Researcher: The target is the cobalamin biosynthesis protein CbiX from unclassified Candidatus Riflebacteria, possibly a single domain of it: MTTATYSLLVFHGSARETAGNAATSFADKLRSANCQRDFSICFLRGAEPVLDKAIATVIADGHKKLRLIPLFLLPGSHTSEEIPAIVERFRKENPAVEFEVCECLVHSPQFVDFVADQITRD

The starting nanobody, numbered sequentially, is: QVQLQESGGGLVQAGGSLRLSCAASGRTFSIRVVGWFRQAPGKEREFVATVYLNFGYTVYADFVKGRFTLSRDNAKNMVYLQMNSLKPEDTAVYYCGAQTRVIISTSESKYDYWGQGTQVTVSS

The predicted pose of the binder on its target:
């Protein structure tokens, strides 16, 4: 049975095809970096799969622990409230499923380190 | 290494109000979620209200029905539960809990740290 955490990388999304291609390329790079856990990508809007459908699919596949990883730089009104609200709806319908929602990138110490390195490198 | 301490409990007449406080100390920068739970004698600990700090939204149990309001003072590392229109069935020990990850849940099992509780007694 699927007791491991399944991760959804949540992009904001864009109608521009180049944004969708970049998200797919990033996912491919993660797989090449030997990520040891299952993940897929999804979008709040503008590209498929949208977040609602992605969550529903992962639950239907039997996963009981989902981790949503927003790949957003800054919290905004629609991203900082929208994702938790969507998850709350699914939580009520699926009480056996655990949902973790990670915070935006600026709250990540590792992301701060990355940016600091860019500032200070020669 | 997060410590939580509740205060503000006491005895109040039905229809009255109390404000509970949850003071956080230690590694407070790691706190992502603060929730209030309560436990009446002989009952399981039950969810009251939760705030998801960096997401900026709150969830209340259905029985609250607008009577309780969660607020916070980030400068003081305080979360408050304003309880209005209190009823005898609100009598319980009230606990604040904290998560250092954001698990969207009303289950006490998802909270990593707990205070020792504060007694609220509502007389008829």

Modeller: All structures and binding effects here are computed rather than measured, and may be mistaken.

Researcher: What does R32Y, in the binder's CDR1, do to the interaction with the target?

Modeller: It is predicted to loosen it greatly. Arg32 lies against the target's loop residue Glu103 and forms a salt bridge with it. Tyrosine yields no reliable pose, probably because a neutral ring cannot replace that charge pairing.

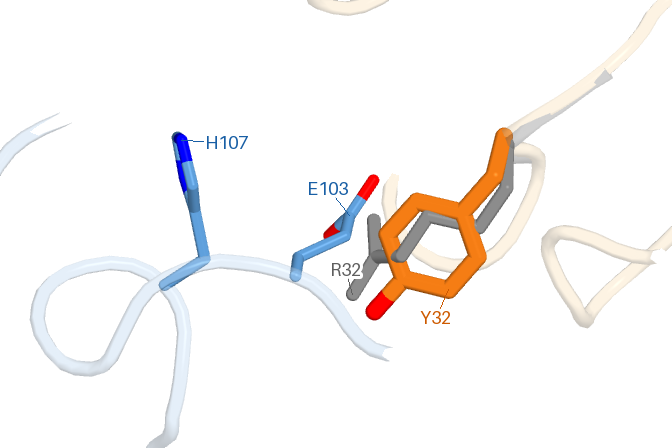
R32Y overlaid on the parent's pose near the target's Glu103 and His107, with the old side chain gray, the new one orange and target residues blue. The close-ups each come from a single predicted structure, whose polar contacts are dashed; a bond that most other predictions lack is treated as absent in the text.

Researcher: Does T106I, in CDR3, sacrifice binding strength?

Modeller: No, predicted strength improves. Threonine only grazes Arg91 on a target helix, whereas isoleucine rests against it, and the binder's Val59 gains contact with the target's Glu88. The larger hydrophobic side chain may suit arginine's aliphatic stem. This becomes the parent.

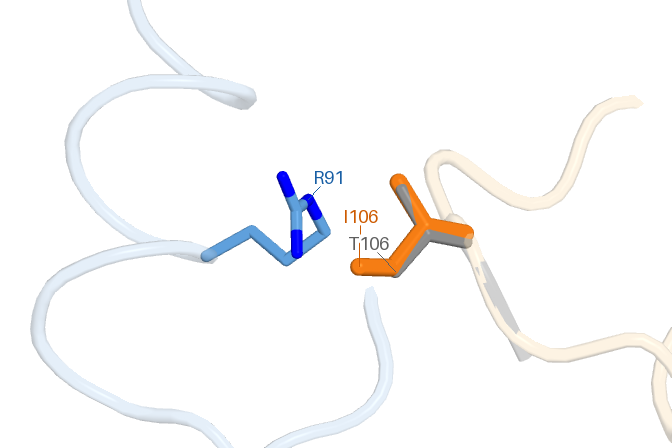
T106I beside the target's Arg91.

Researcher: Is V59T, in CDR2, beneficial, detrimental or neutral?

Modeller: Neutral, by prediction. Valine sits against the target's Glu88, while the similarly shaped but more polar threonine just brushes it. The binder's Tyr57 also loses touch with the target's Ala85. Those contacts seem to matter little, and the parent keeps valine.

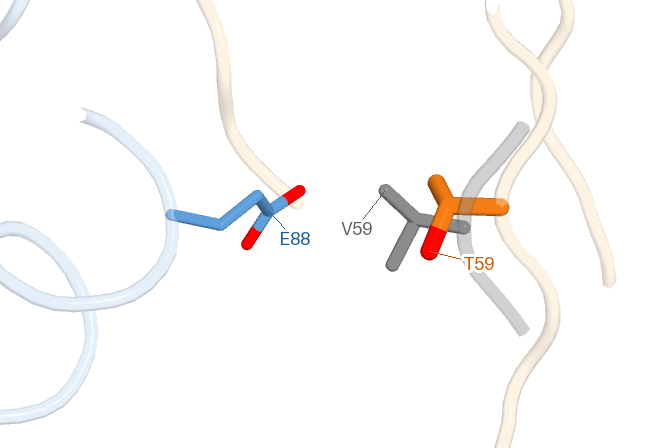
V59T beside the target's Glu88.

Researcher: I103F, in CDR3: keep or toss, binding-wise?

Modeller: Keep; modelled binding improves. Both side chains lie against Glu98 and Glu100 on a target strand, so the contacts alone don't explain the gain. A broad ring may cover the glutamates' carbon stems better. Phe103 joins Ile106 in the parent.

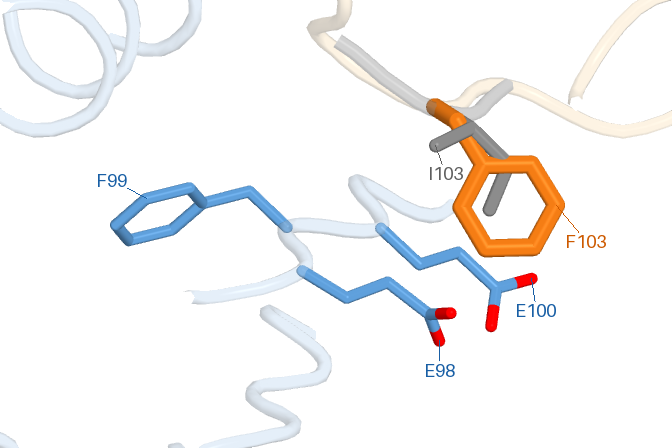
I103F with the target's Glu98, Phe99 and Glu100.

Researcher: Is binding preserved, improved or reduced following V102F, next door?

Modeller: Sharply reduced, in the prediction. The binder's Val102 makes a backbone hydrogen bond with the target's Val101 and nestles against that residue and Glu103. With phenylalanine, the binder cannot be placed with confidence. The ring probably crowds a spot where the backbones must come close.

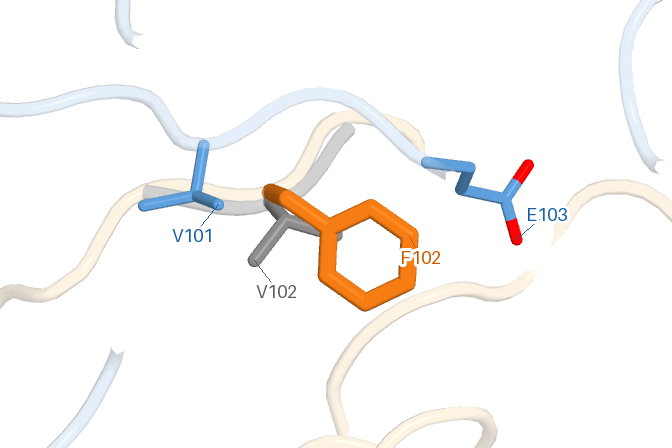
V102F near the target's Val101 and Glu103.

Researcher: How does N54D, in CDR2, affect the interaction?

Modeller: It is expected to loosen it severely. Asn54 hydrogen-bonds to the target's Glu103 and touches His107, while aspartate leaves the pose uncertain. The shape hardly changes, but a hydrogen-bond donor gives way to a negative charge, which Glu103 would likely repel.

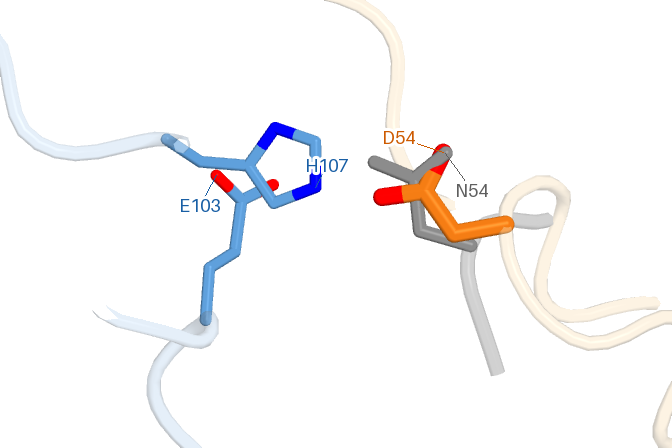
N54D near the target's Glu103 and His107.

Researcher: Does S105K, in CDR3, cost any binding strength?

Modeller: Yes, a great deal of predicted strength. Ser105 has only glancing contact with the target's Arg91, yet the lysine variant finds no dependable pose. A long, positive side chain may be repelled by the arginine or may simply lack room.

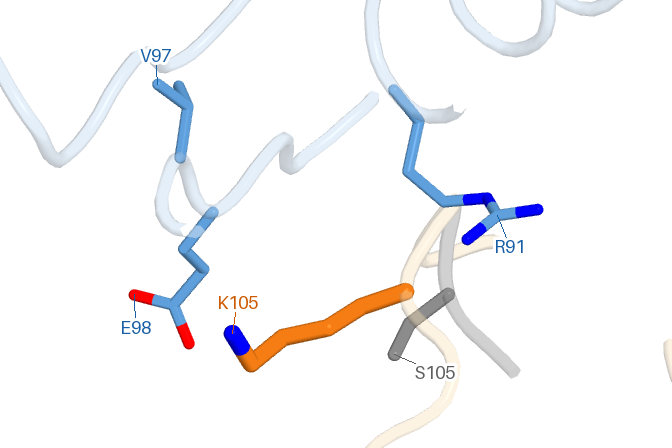
S105K with the target's Arg91, Val97 and Glu98.

Researcher: Which label fits F55R, in CDR2: beneficial, detrimental or neutral?

Modeller: Strongly detrimental, as computed. Phe55 spans the target's Ser80, Pro84, Val101 and Glu103, where helix, strand and loop meet. Arginine gives no convincing pose. Despite the acidic residues nearby, this partly nonpolar patch seems to favor a ring over a flexible, charged chain.

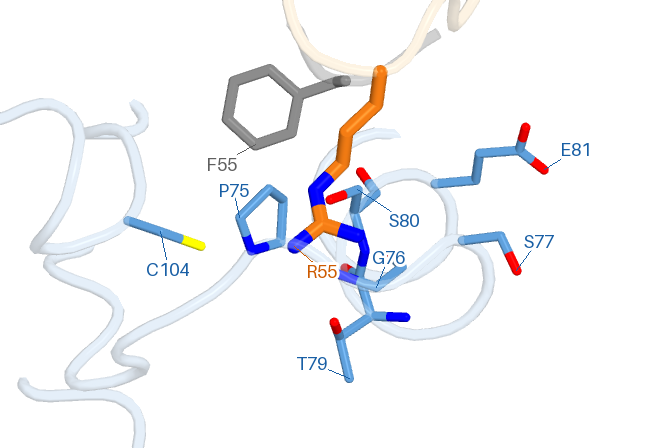
F55R overlaid on the parent's pose, with target residues including Thr79, Ser80 and Glu81.

Researcher: Keep or toss I104L, in CDR3?

Modeller: Toss; predicted binding worsens greatly. Ile104 fits against the target's Val87, Glu88 and Val101, and its backbone hydrogen-bonds to Phe99. Leucine retains that bond and both valines but trades Glu88 for Pro84. Meanwhile the binder's Phe55 loses Ser80 and Pro84, and Arg32 no longer lies snugly against the target's Glu103. Moving the side chain's branch point apparently unsettles the wider interface.

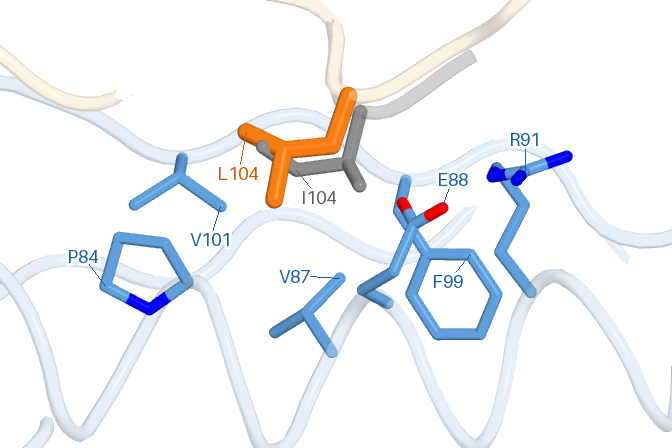
I104L among the target's Pro84, Val87, Glu88, Phe99 and Val101.

Researcher: Does F103M preserve, improve or reduce binding?

Modeller: It reduces predicted binding by a wide margin. Phenylalanine reaches the target's Glu98 and Glu100, but methionine holds only Glu100, and the binder's Ile104 loses the target's Glu88. Hydrophobicity alone seems insufficient here; the ring's flat breadth may matter.

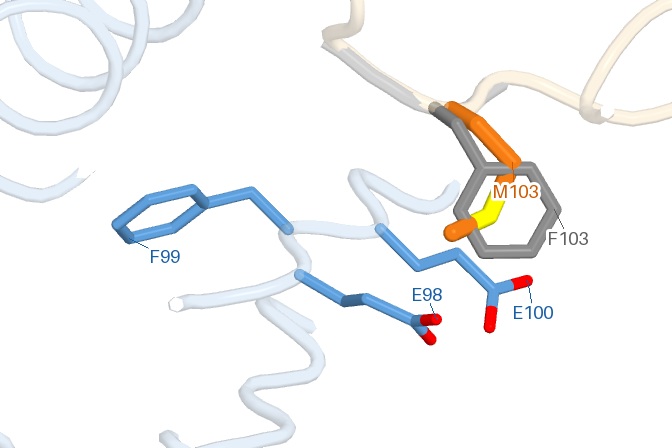
F103M with the target's Glu98, Phe99 and Glu100.

Researcher: What does I104T do to the interaction?

Modeller: It loosens the modelled interaction drastically, leaving no trustworthy pose. Threonine branches where isoleucine does, but it is shorter and brings a hydroxyl toward the target's nonpolar Val87 and Val101. Taken with leucine, this suggests the site needs both isoleucine's shape and its hydrophobic bulk.

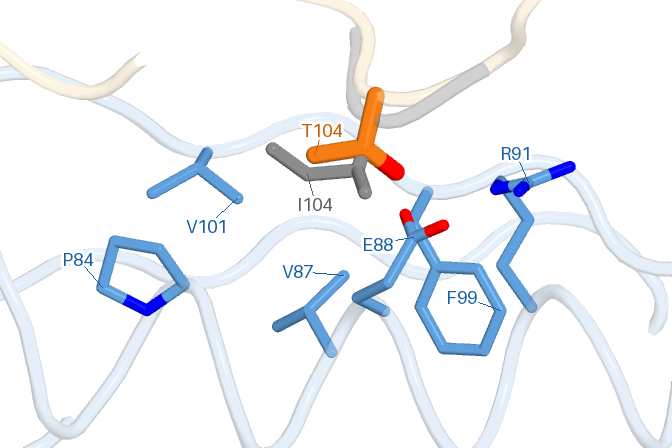
I104T among the target's Pro84, Val87, Glu88, Phe99 and Val101.

Researcher: Does Y57F, in CDR2, give up binding strength?

Modeller: No, computed strength rises. Tyrosine rests on Pro84 and Ala85 of the target helix, and phenylalanine keeps both while adding Glu88. Shedding the hydroxyl may let the ring settle more fully along the helix. Phe57 is carried into the parent.

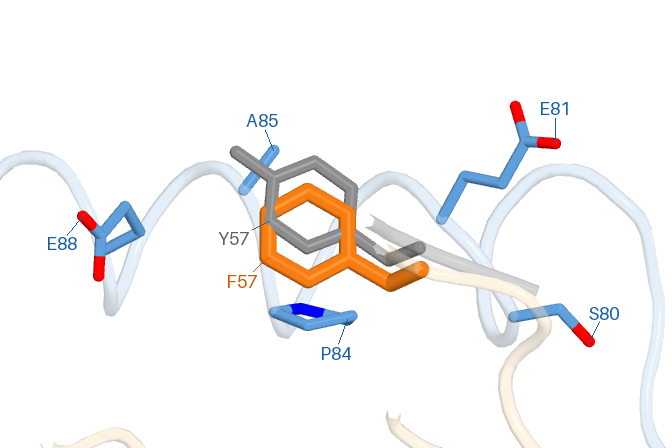
Y57F with target residues including Pro84, Ala85 and Glu88.

Researcher: Would you call N54I beneficial, detrimental or neutral?

Modeller: Detrimental, in the prediction. Isoleucine still touches the target's Glu103 but loses asparagine's hydrogen bond to it and the contact with His107. The binder's Phe55 and Val102 also part from that glutamate. Together with aspartate, this suggests a neutral hydrogen-bond donor fits best, and that a negative charge costs more than a nonpolar group.

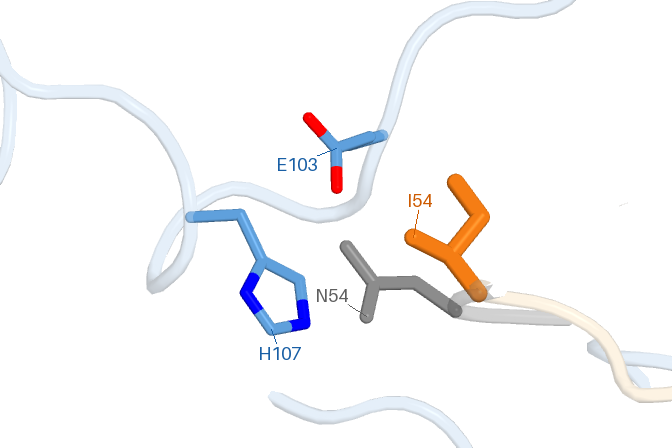
N54I near the target's Glu103 and His107.

Researcher: I106L: keep or toss?

Modeller: Toss; expected binding worsens. Leucine leans on the target's Arg91 just as isoleucine does, so the contacts don't account for the drop. Isoleucine's branching close to the backbone may steady the loop.

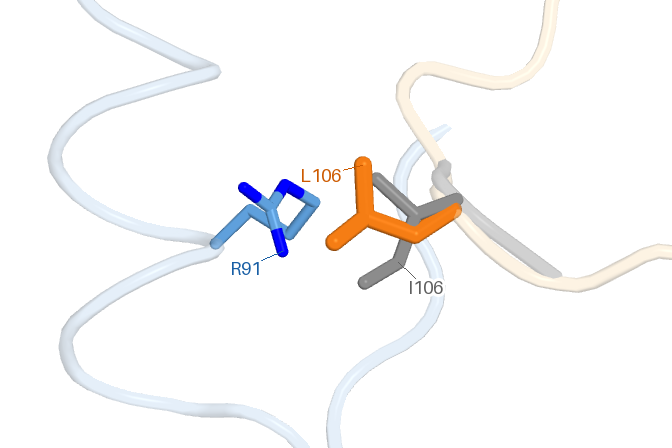
I106L beside the target's Arg91.

Researcher: Is binding preserved, improved or reduced following F103I?

Modeller: Greatly reduced, as modelled. This restores the starting residue, which now reaches the target's Glu100 but not Glu98. The binder's Arg101 is no longer close to the target's like-charged Arg67, but any relief fails to compensate. As with methionine, losing the ring goes with losing Glu98.

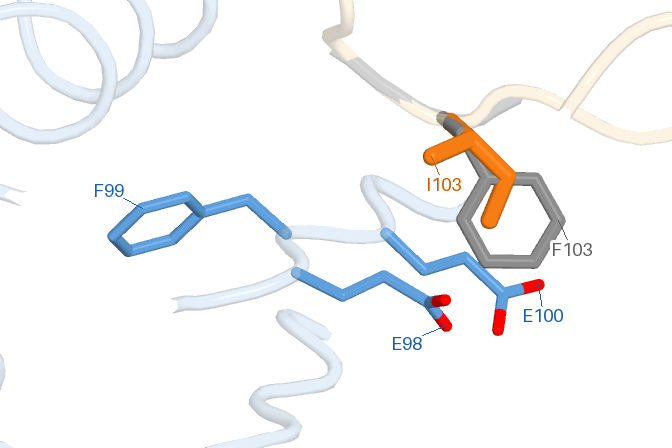
F103I with the target's Glu98, Phe99 and Glu100.

Researcher: Which design is best overall?

Modeller: The parent carrying Y57F/I103F/T106I, which has a confidently modelled interface and is predicted to bind far better than the start: QVQLQESGGGLVQAGGSLRLSCAASGRTFSIRVVGWFRQAPGKEREFVATVYLNFGFTVYADFVKGRFTLSRDNAKNMVYLQMNSLKPEDTAVYYCGAQTRVFISISESKYDYWGQGTQVTVSS

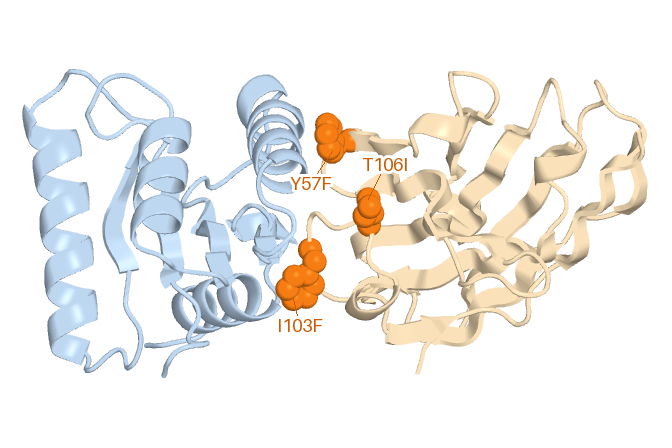
The final complex, with the target pale blue, the binder pale orange and side chains that differ from the start as orange spheres.

Researcher: So what does this target want from a binder?

Modeller: The predictions favor a CDR3 that pairs its backbone with the target's strand at Phe99 and Val101. On the binder, that stretch prefers compact valine at 102, an aromatic ring at 103 and isoleucine at 104, with another isoleucine at 106 against the target's Arg91. In CDR2, phenylalanines at 55 and 57 cover the helix around Pro84, while 59 tolerates valine or threonine.

Polar partners complete the interface. The binder's Arg32 and Asn54 engage the target's Glu103. Its Arg101 and Lys110 form salt bridges with Glu100 and Glu98, though no round tests them.

The predictions argue against losing the charge at 32, an acidic or nonpolar residue at 54, arginine at 55, bulk at 102 and lysine at 105. They also disfavor aliphatic replacements at 103, threonine at 104, and even the modest swap of isoleucine for leucine at 104 or 106.